The target is a MarR family transcriptional regulator from Burkholderiaceae.

Target sequence: MTTKLTDKQEAVLAFASQHGTIDFYQASELGANGTTLASMTKKGWLAKQECNGLNDWTVTDAGKALVRCSAVE

Starting binder, a nanobody (VHH), numbered sequentially along its chain: QVQLQESGGGLVQAGGSLRLSCAASGTILSDYNTGWYRQAPGKEREFVATILRLGFTFYADSVKGRFTISRDNAKNTVYLQMNSLKPEDTAVYYCAVTDPGYLEEPYWGQGTQVTVSS

Backbone model:
Amino acid sequence: MTTKLTDKQEAVLAFASQHGTIDFYQASELGANGTTLASMTKKGWLAKQECNGLNDWTVTDAGKALVRCSAVE
Amino acid sequence: QVQLQESGGGLVQAGGSLRLSCAASGTILSDYNTGWYRQAPGKEREFVATILRLGFTFYADSVKGRFTISRDNAKNTVYLQMNSLKPEDTAVYYCAVTDPGYLEEPYWGQGTQVTVSS
């Protein structure tokens, strides 16, 4: 069956949805790590981007659907 | 089997307040994401608010600062407190419950009518 969001994944998704992006340091303050961010990216909930050698992540349409109780087409 | 019962709708004058309730059976809402959508005549159903399993909340821009979503785990009920109501808020309001995982169609309630008169 579908994998539920872990507590760390939910916190990351909520932060990124509220703030537009999340970086590694912000995620680490939520208790998440690089494995958490990589897993969420692979699941299609986040999209990784790089600017000036620094990574951050944005919320995809699939990630937005998860916080809005909706299905993505 | 999940069942959702909305209540609390009605007729209210602009500037007034209403509190909607979504009581659930067949599931424990604190394990799921719960939201409110609304649909006005001739319009598509639109997002209003959601409360996630851990209690994070999200709102449509049109309702921020006026509406508050909350959950009472002991009563297995989610609420939408609607203040400063406007005629544009007139719609059928639906409770929606989803698995926090990937992207199934929500369980929907039957809806409750909110009518805001001038």

All structures and binding changes described here are computed predictions, not measurements.

The first candidate applies E105D to the starting design, the initial baseline. Binder Glu105, in CDR3, only grazes target Ala71. Under E105D, binding to the target is predicted to be worse, and the baseline stands. The variant cannot be placed reliably on the target, so its contacts do not explain why shortening this peripheral side chain, with its charge intact, is costly.

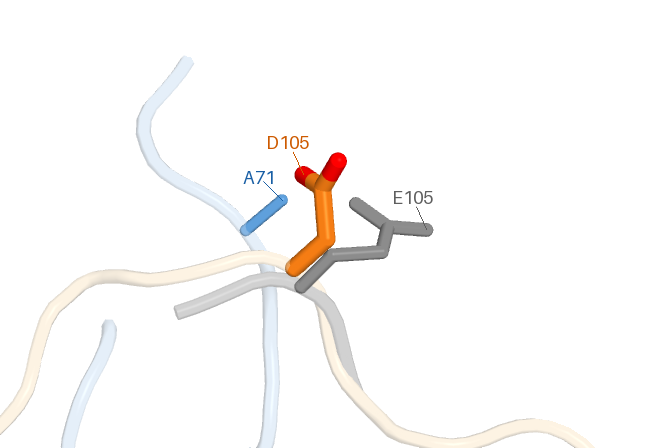
E105D is shown beside target Ala71, with the old side chain in gray, the new one in orange and the target in blue. In every panel, a dashed line is a polar contact in that particular model; the text counts only contacts that most of the models share.

R53S/E104D alters two loops. In CDR2, binder Arg53 forms salt bridges with target Asp7 and Glu10 and hydrogen-bonds to the backbone of target Leu5; in CDR3, Glu104 merely brushes target Ala71. In this variant, the modelled interaction with the target is greatly weakened, and the edits are dropped. No dependable binding geometry emerges. Serine has neither the charge nor the reach to pair with the two acidic residues, which is a plausible cause, although the effect of E104D cannot be separated.

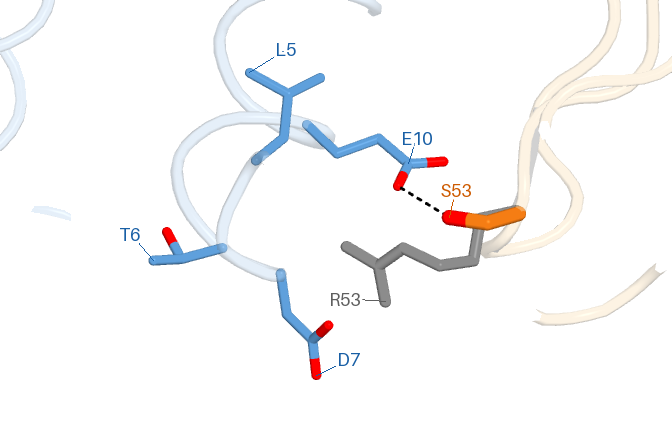
R53S is shown with target Leu5, Thr6, Asp7 and Glu10.

E104L replaces the binder's Glu104, at the fringe of target Ala71, with a hydrophobic residue. The variant's predicted grip on the target is looser than before, so glutamate stays. Leu104 makes only glancing contact with target Ser70 and Ala71. It seems to find little surface to bury against, but such faint contacts do not account for the loss.

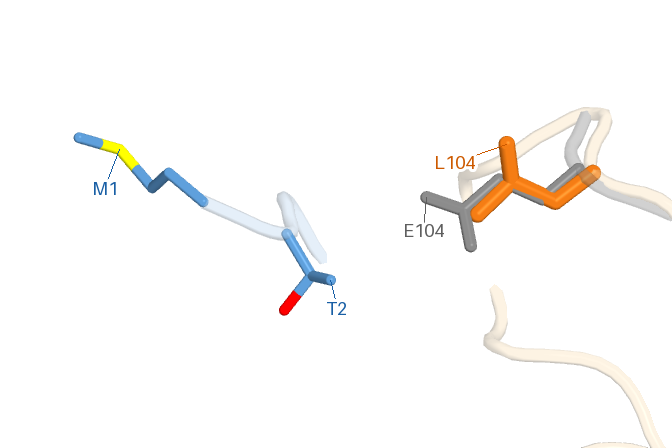
E104L is shown with target Met1 and Thr2.

T50S removes a methyl group from binder Thr50 in CDR2, which hydrogen-bonds to the backbone of target Val67 and rests against both Val67 and its neighbour Arg68. Should the binder carry T50S, its affinity is expected to rise sharply, and this candidate becomes the baseline. Ser50 keeps the hydrogen bond and gives up the packing. The hydroxyl therefore appears to be the useful part, and a smaller side chain may fit more comfortably this close to the target backbone.

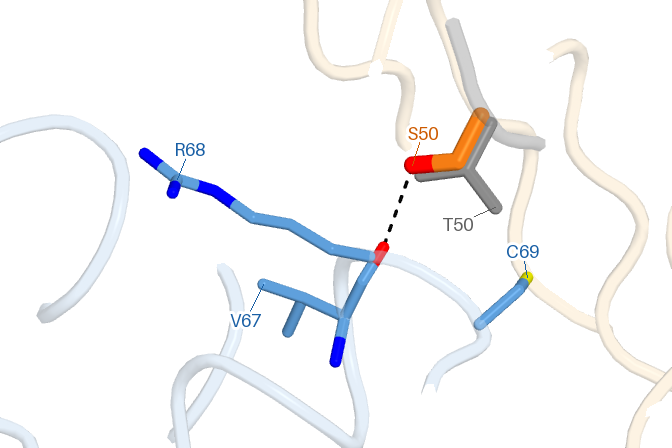
T50S is shown with target Val67, Arg68 and Cys69.

F58L/D99W shrinks one binder side chain and enlarges another. Phe58 in CDR2 lies across target Ala14, Ser17, Gln18 and Val67, while Asp99 in CDR3 skims target Thr3 and Lys4. Following F58L/D99W, the target is predicted to be bound far less well than by the baseline, which is retained. Leu58 reaches only target Ser17 and Val67, Trp99 finds no stable partner, and binder Leu103 loses target Ala62 and Ala65. Poorer coverage of the helical surface and a disturbed CDR3 could both contribute.

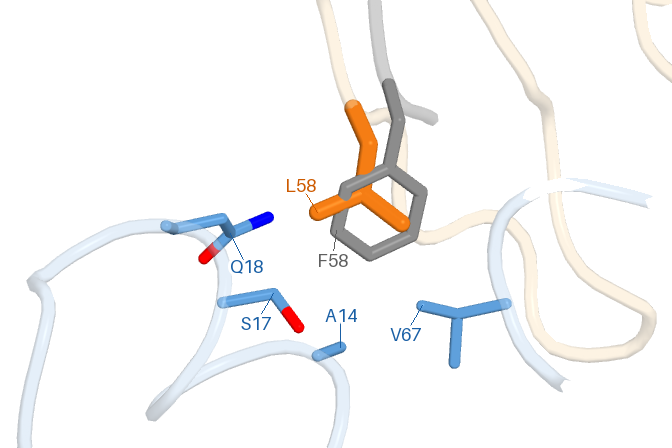
F58L is shown with target Ala14, Ser17, Gln18 and Val67.

Y102E puts an acid in place of the binder's CDR3 Tyr102, which hydrogen-bonds to the backbone of target Thr2 and leans on target Thr3. In comparison to the baseline, the binder carrying Y102E shows essentially no change in computed affinity, and the edit is not carried forward. Glu102 gives up both contacts and only brushes target Leu66. This suggests that the tyrosine's hold on the target's N-terminal tip is worth little, perhaps because chain ends tend to be mobile.

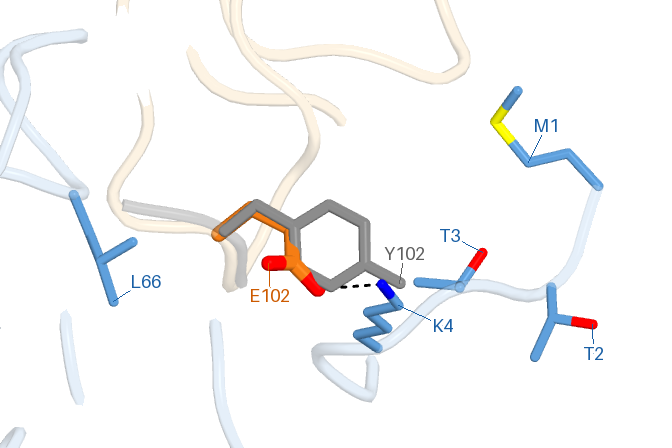
Y102E is shown with target Met1, Thr2, Thr3, Lys4 and Leu66.

L52W introduces an indole at binder Leu52, a CDR2 residue seated against target Glu10 and Val67. Under L52W, predicted binding is much worse, and leucine is kept. Trp52 adds contacts with target Leu13 and Ala14, but the binder shifts. Its Asn33 and Ser50 lose their hydrogen bonds to the backbone of target Leu66 and Val67, its Phe47 slides from target Arg68 to Cys69 and Ser70, and its Thr98 meets target Arg68. The ring is probably too large for this site, gaining local contact at the expense of the overall fit.

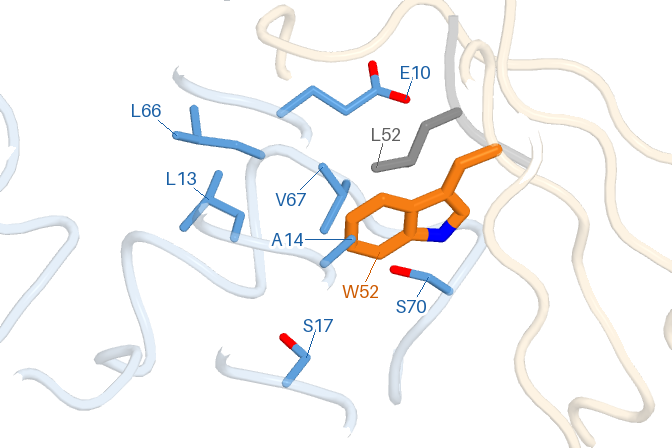
L52W is shown with target residues including Glu10, Leu13, Ala14, Leu66 and Val67.

F58Y adds a hydroxyl to binder Phe58, the ring covering target Ala14, Ser17, Gln18 and Val67. In the F58Y variant, the computed interaction is greatly weakened, leaving the baseline unchanged. Tyr58 gains a hydrogen bond to the backbone of target Ala14 but no longer lies against target Gln18, a contact that leucine also lacks. The patch may need the particular shape of phenylalanine, and a new hydrogen bond need not repay the cost of stripping water from a hydroxyl.

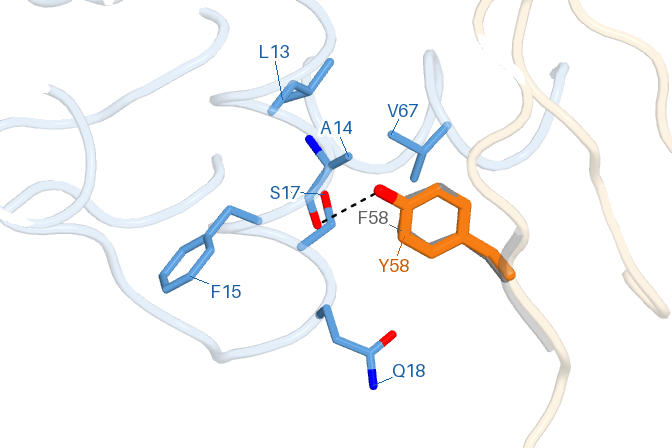
F58Y is shown with target residues including Ala14, Ser17, Gln18 and Val67.

N33F/E104H combines edits in CDR1 and CDR3. Binder Asn33 hydrogen-bonds to the backbone of target Leu66, and binder Glu104 lightly contacts target Ser70 and Ala71. The variant's modelled grip is tighter than before, and both edits join T50S in the baseline. Phe33 trades the hydrogen bond for packing against target Leu5, Glu10 and Leu66, whereas His104 remains as peripheral as the glutamate. Burial of a ring against two leucines is an appealing explanation, but neither edit is tested alone, so the gain belongs to the pair.

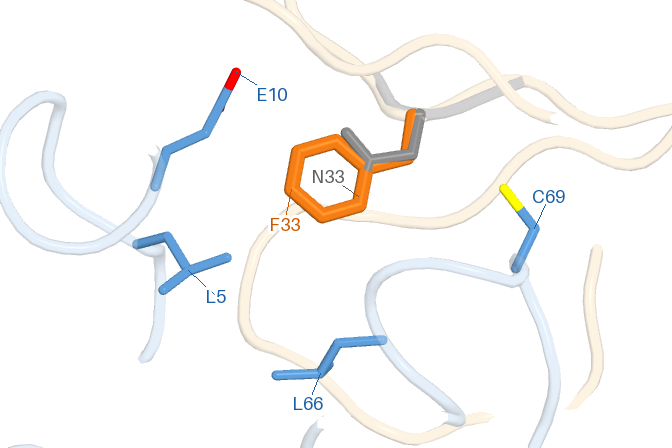
N33F is shown with target Leu5, Glu10, Leu66 and Cys69.

H104S exchanges the binder's new His104, which just reaches target Ser70 and Ala71, for a small polar residue. Should the binder carry H104S, its affinity is expected to fall, so histidine remains. Ser104 makes the same faint contacts, leaving the difference unexplained. The result does caution against assuming that position 104 plays no part in the preceding gain.

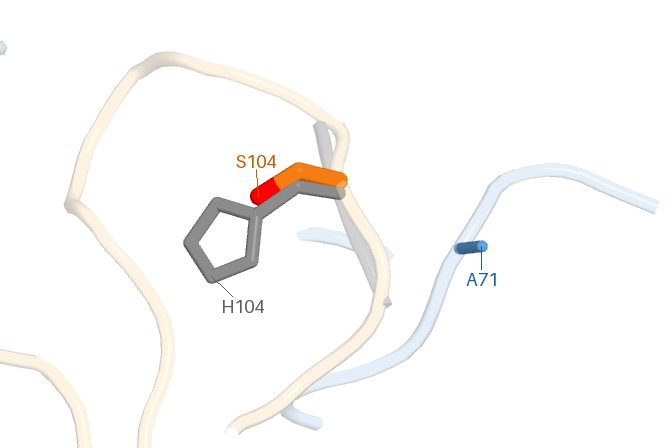
H104S is shown beside target Ala71.

S50H places an imidazole at binder Ser50, whose hydroxyl bonds to the backbone of target Val67. Following S50H, the target is predicted to be bound far more weakly than by the baseline, and the edit is discarded. The arrangement of the complex is too uncertain to assign new contacts. Crowding is a reasonable inference, since serine is favored here over both of the larger residues, threonine and histidine.

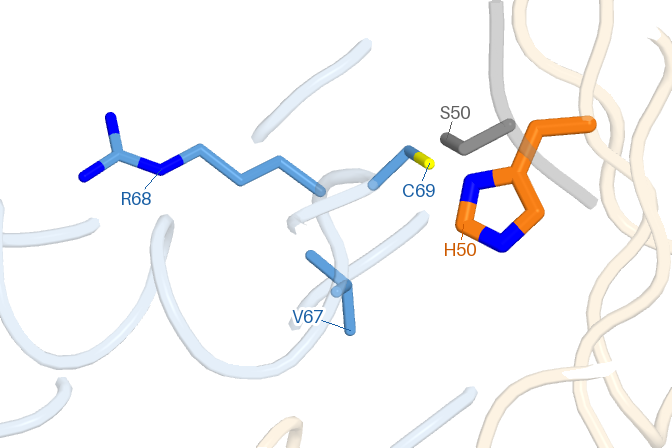
S50H is shown with target Val67, Arg68 and Cys69.

L54E/T98S changes binder Leu54 in CDR2, which lies against target Asp7 and Glu10 and hydrogen-bonds to the latter through its own backbone, and binder Thr98 in CDR3, which rests on target Cys69. Relative to the baseline, this candidate shows a large loss of predicted affinity and is set aside. It has no well-defined position on the target. A carboxylate beside two acidic residues would probably be repelled, though the loss of the threonine methyl may also matter.

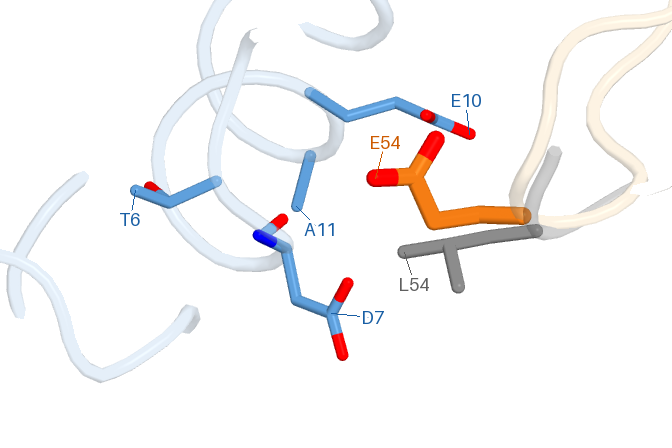
L54E is shown with target Thr6, Asp7, Glu10 and Ala11, with the variant laid onto the earlier design's pose.

L52F sets a phenyl ring where binder Leu52 meets target Glu10 and Val67. Under L52F, modelled binding is much worse, and the baseline holds. Like tryptophan, Phe52 extends to target Leu13 and Ala14, and binder Tyr37 now also presses against target Arg68. No lost contact explains the result, but the two aromatic substitutions together suggest a space suited to leucine, where additional contacts come with strain.

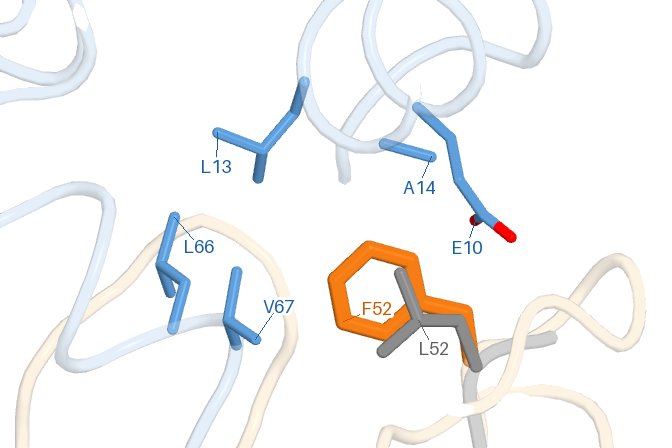
L52F is shown with target Glu10, Leu13, Ala14, Leu66 and Val67.

G101T gives a branched side chain to binder Gly101, where CDR3 passes lightly over target Thr3, Lys4, Leu5, Trp45 and Leu66. The variant's computed grip is far looser than before, so glycine is retained. Thr101 settles against target Lys4, while binder Leu103 parts from target Ala62 and Ala65. Glycine may permit a close approach or a backbone conformation that seats Leu103 on that helix.

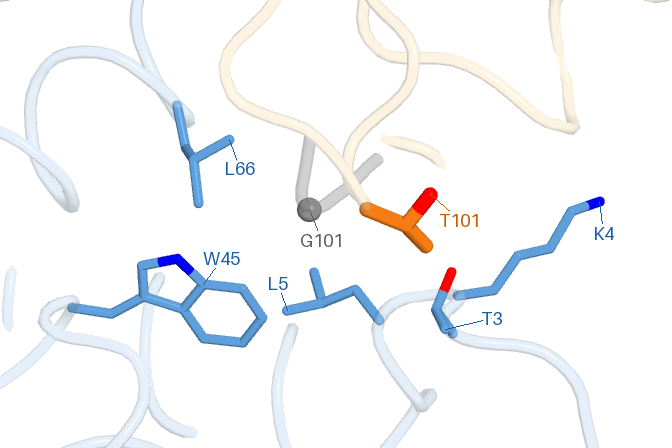
G101T is shown with target Thr3, Lys4, Leu5, Trp45 and Leu66.

G35M/F58I alters binder Gly35 in CDR1, marginally in contact with target Cys69, and binder Phe58, which spans target Ala14, Ser17, Gln18 and Val67. Should the binder carry both, its affinity is expected to fall steeply, and neither is adopted. Met35 fits against target Cys69, and the backbone of binder Thr57 gains a hydrogen bond to target Gln18. However, Ile58 retains only target Ser17 and Val67, and binder Leu103 loses target Ala62. The missing ring is a likely factor, although crowding by methionine cannot be excluded.

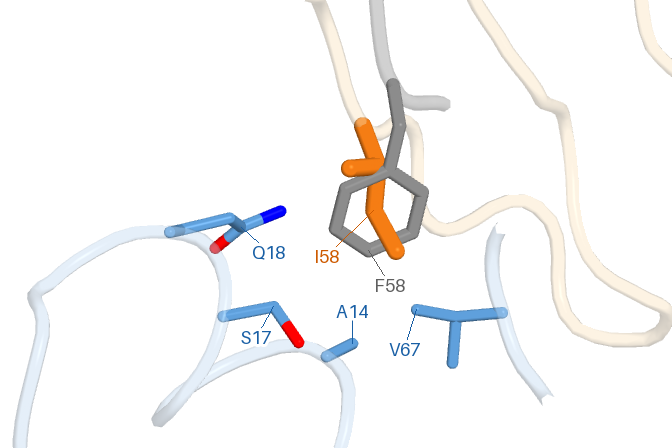
F58I is shown with target Ala14, Ser17, Gln18 and Val67.

F58D/L103T makes two hydrophobic binder positions polar: Phe58, on the same helical patch, and CDR3 Leu103, which covers target Ala62, Ala65 and Leu66. Following these edits, the target is predicted to be bound much less well than by the baseline, which stays in place. Asp58 keeps target Val67 and forms a salt bridge with target Arg68, which also hydrogen-bonds to the backbone of binder Tyr59. Thr103 contacts target Leu66 and Val72 but neither alanine. The new polar bonds apparently cannot replace the lost packing, though each edit's share is unknown.

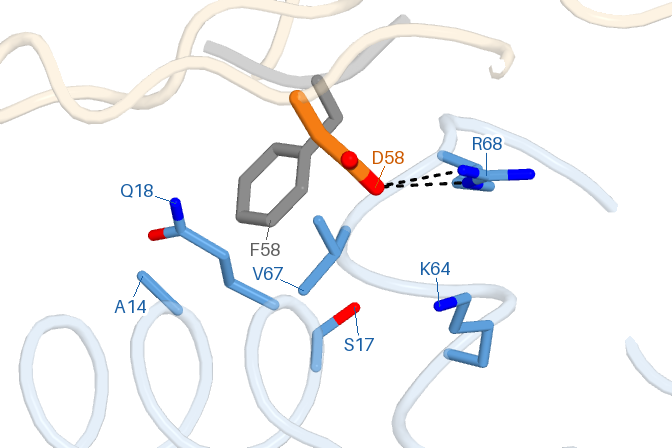
F58D is shown with target residues including Ala14, Ser17, Gln18, Val67 and Arg68.

H104Y/P106N modifies the far end of the binder's CDR3, where His104 grazes target Ser70 and Ala71 and Pro106 grazes target Cys69 and Ser70. Compared with the baseline, this candidate shows a large loss of computed affinity and is not kept. Tyr104 stays peripheral, Asn106 lies against target Ala71, and binder Ser50 picks up target Arg68. Binder Leu103 exchanges target Ala62 and Ala65 for Trp45. Removing the rigid proline or enlarging residue 104 may reshape the loop.

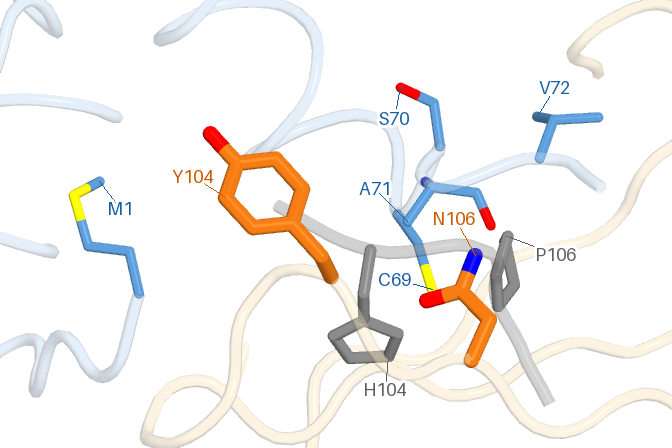
H104Y/P106N is shown with target Met1, Cys69, Ser70, Ala71 and Val72.

R53I/G101Y replaces binder Arg53, which pairs with target Asp7 and Glu10 and bonds to the backbone of target Leu5, and binder Gly101, which skirts target Thr3 to Leu5, Trp45 and Leu66. Under R53I/G101Y, predicted binding is far worse, and the edits are rejected. Ile53 retains only a hydrogen bond from its backbone to target Glu10. Tyr101 lies along target Lys4 and Leu5 and bonds to the latter's backbone, and binder Pro106 closes on target Ser70, but binder Leu103 again leaves target Ala62 and Ala65. The lost salt bridges and the displaced leucine could each be responsible.

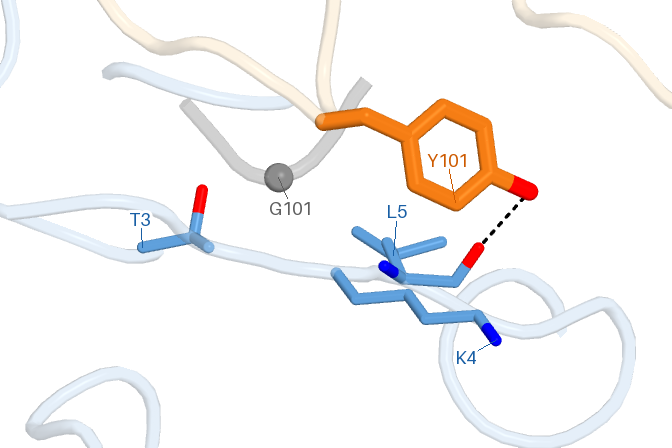
G101Y is shown with target Thr3, Lys4 and Leu5, with the old binder laid onto the new pose.

The best design overall carries N33F/T50S/E104H. It is predicted to bind far better than the starting design, and its interface is modelled with confidence.

Final sequence: QVQLQESGGGLVQAGGSLRLSCAASGTILSDYFTGWYRQAPGKEREFVASILRLGFTFYADSVKGRFTISRDNAKNTVYLQMNSLKPEDTAVYYCAVTDPGYLHEPYWGQGTQVTVSS

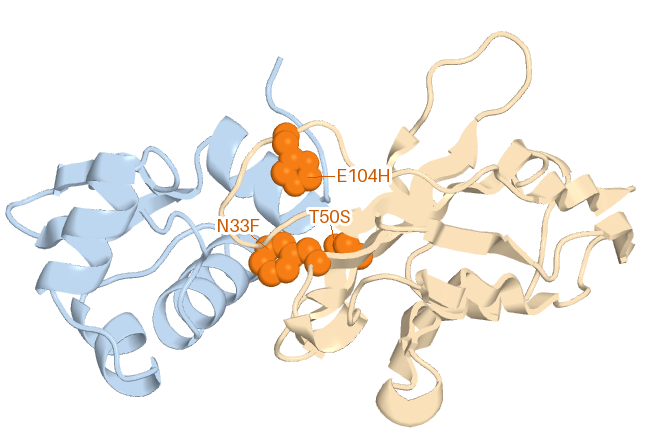
The whole final complex is shown with the target in pale blue, the binder in pale orange and the side chains that differ from the start as orange spheres.

The predictions favor a binder that covers the target's helical surfaces at Asp7 to Gln18 and Ala62 to Arg68 with closely fitted side chains, many of them from CDR2. Binder position 50 is best small and able to hydrogen-bond to the backbone of target Val67; serine there gives the only gain traceable to a single edit. Position 52 favors leucine over aromatic rings, and position 58 favors phenylalanine even over tyrosine. Facing target Asp7 and Glu10, a positive Arg53 and a nonpolar Leu54 appear preferred, although that evidence comes from paired edits. Binder Tyr37, Phe47 and Phe56 also line the interface but are untested.

Outside CDR2, the predictions favor binder Phe33 against target Leu5 and Leu66, in combination with binder His104. They also favor glycine at binder position 101 and, less directly, a hydrophobic Leu103 seated on target Ala62 and Ala65, since every candidate that loses this packing fares much worse. Binder position 102 tolerates glutamate, but positions 104 and 105 are sensitive despite their faint contacts. The changes to avoid are added bulk at binder positions 50, 52 and 101, probably negative charge beside the target's acidic pair, and new polar bonds gained at the expense of well-fitted hydrophobic packing on the patches covered by binder Phe58 and Leu103.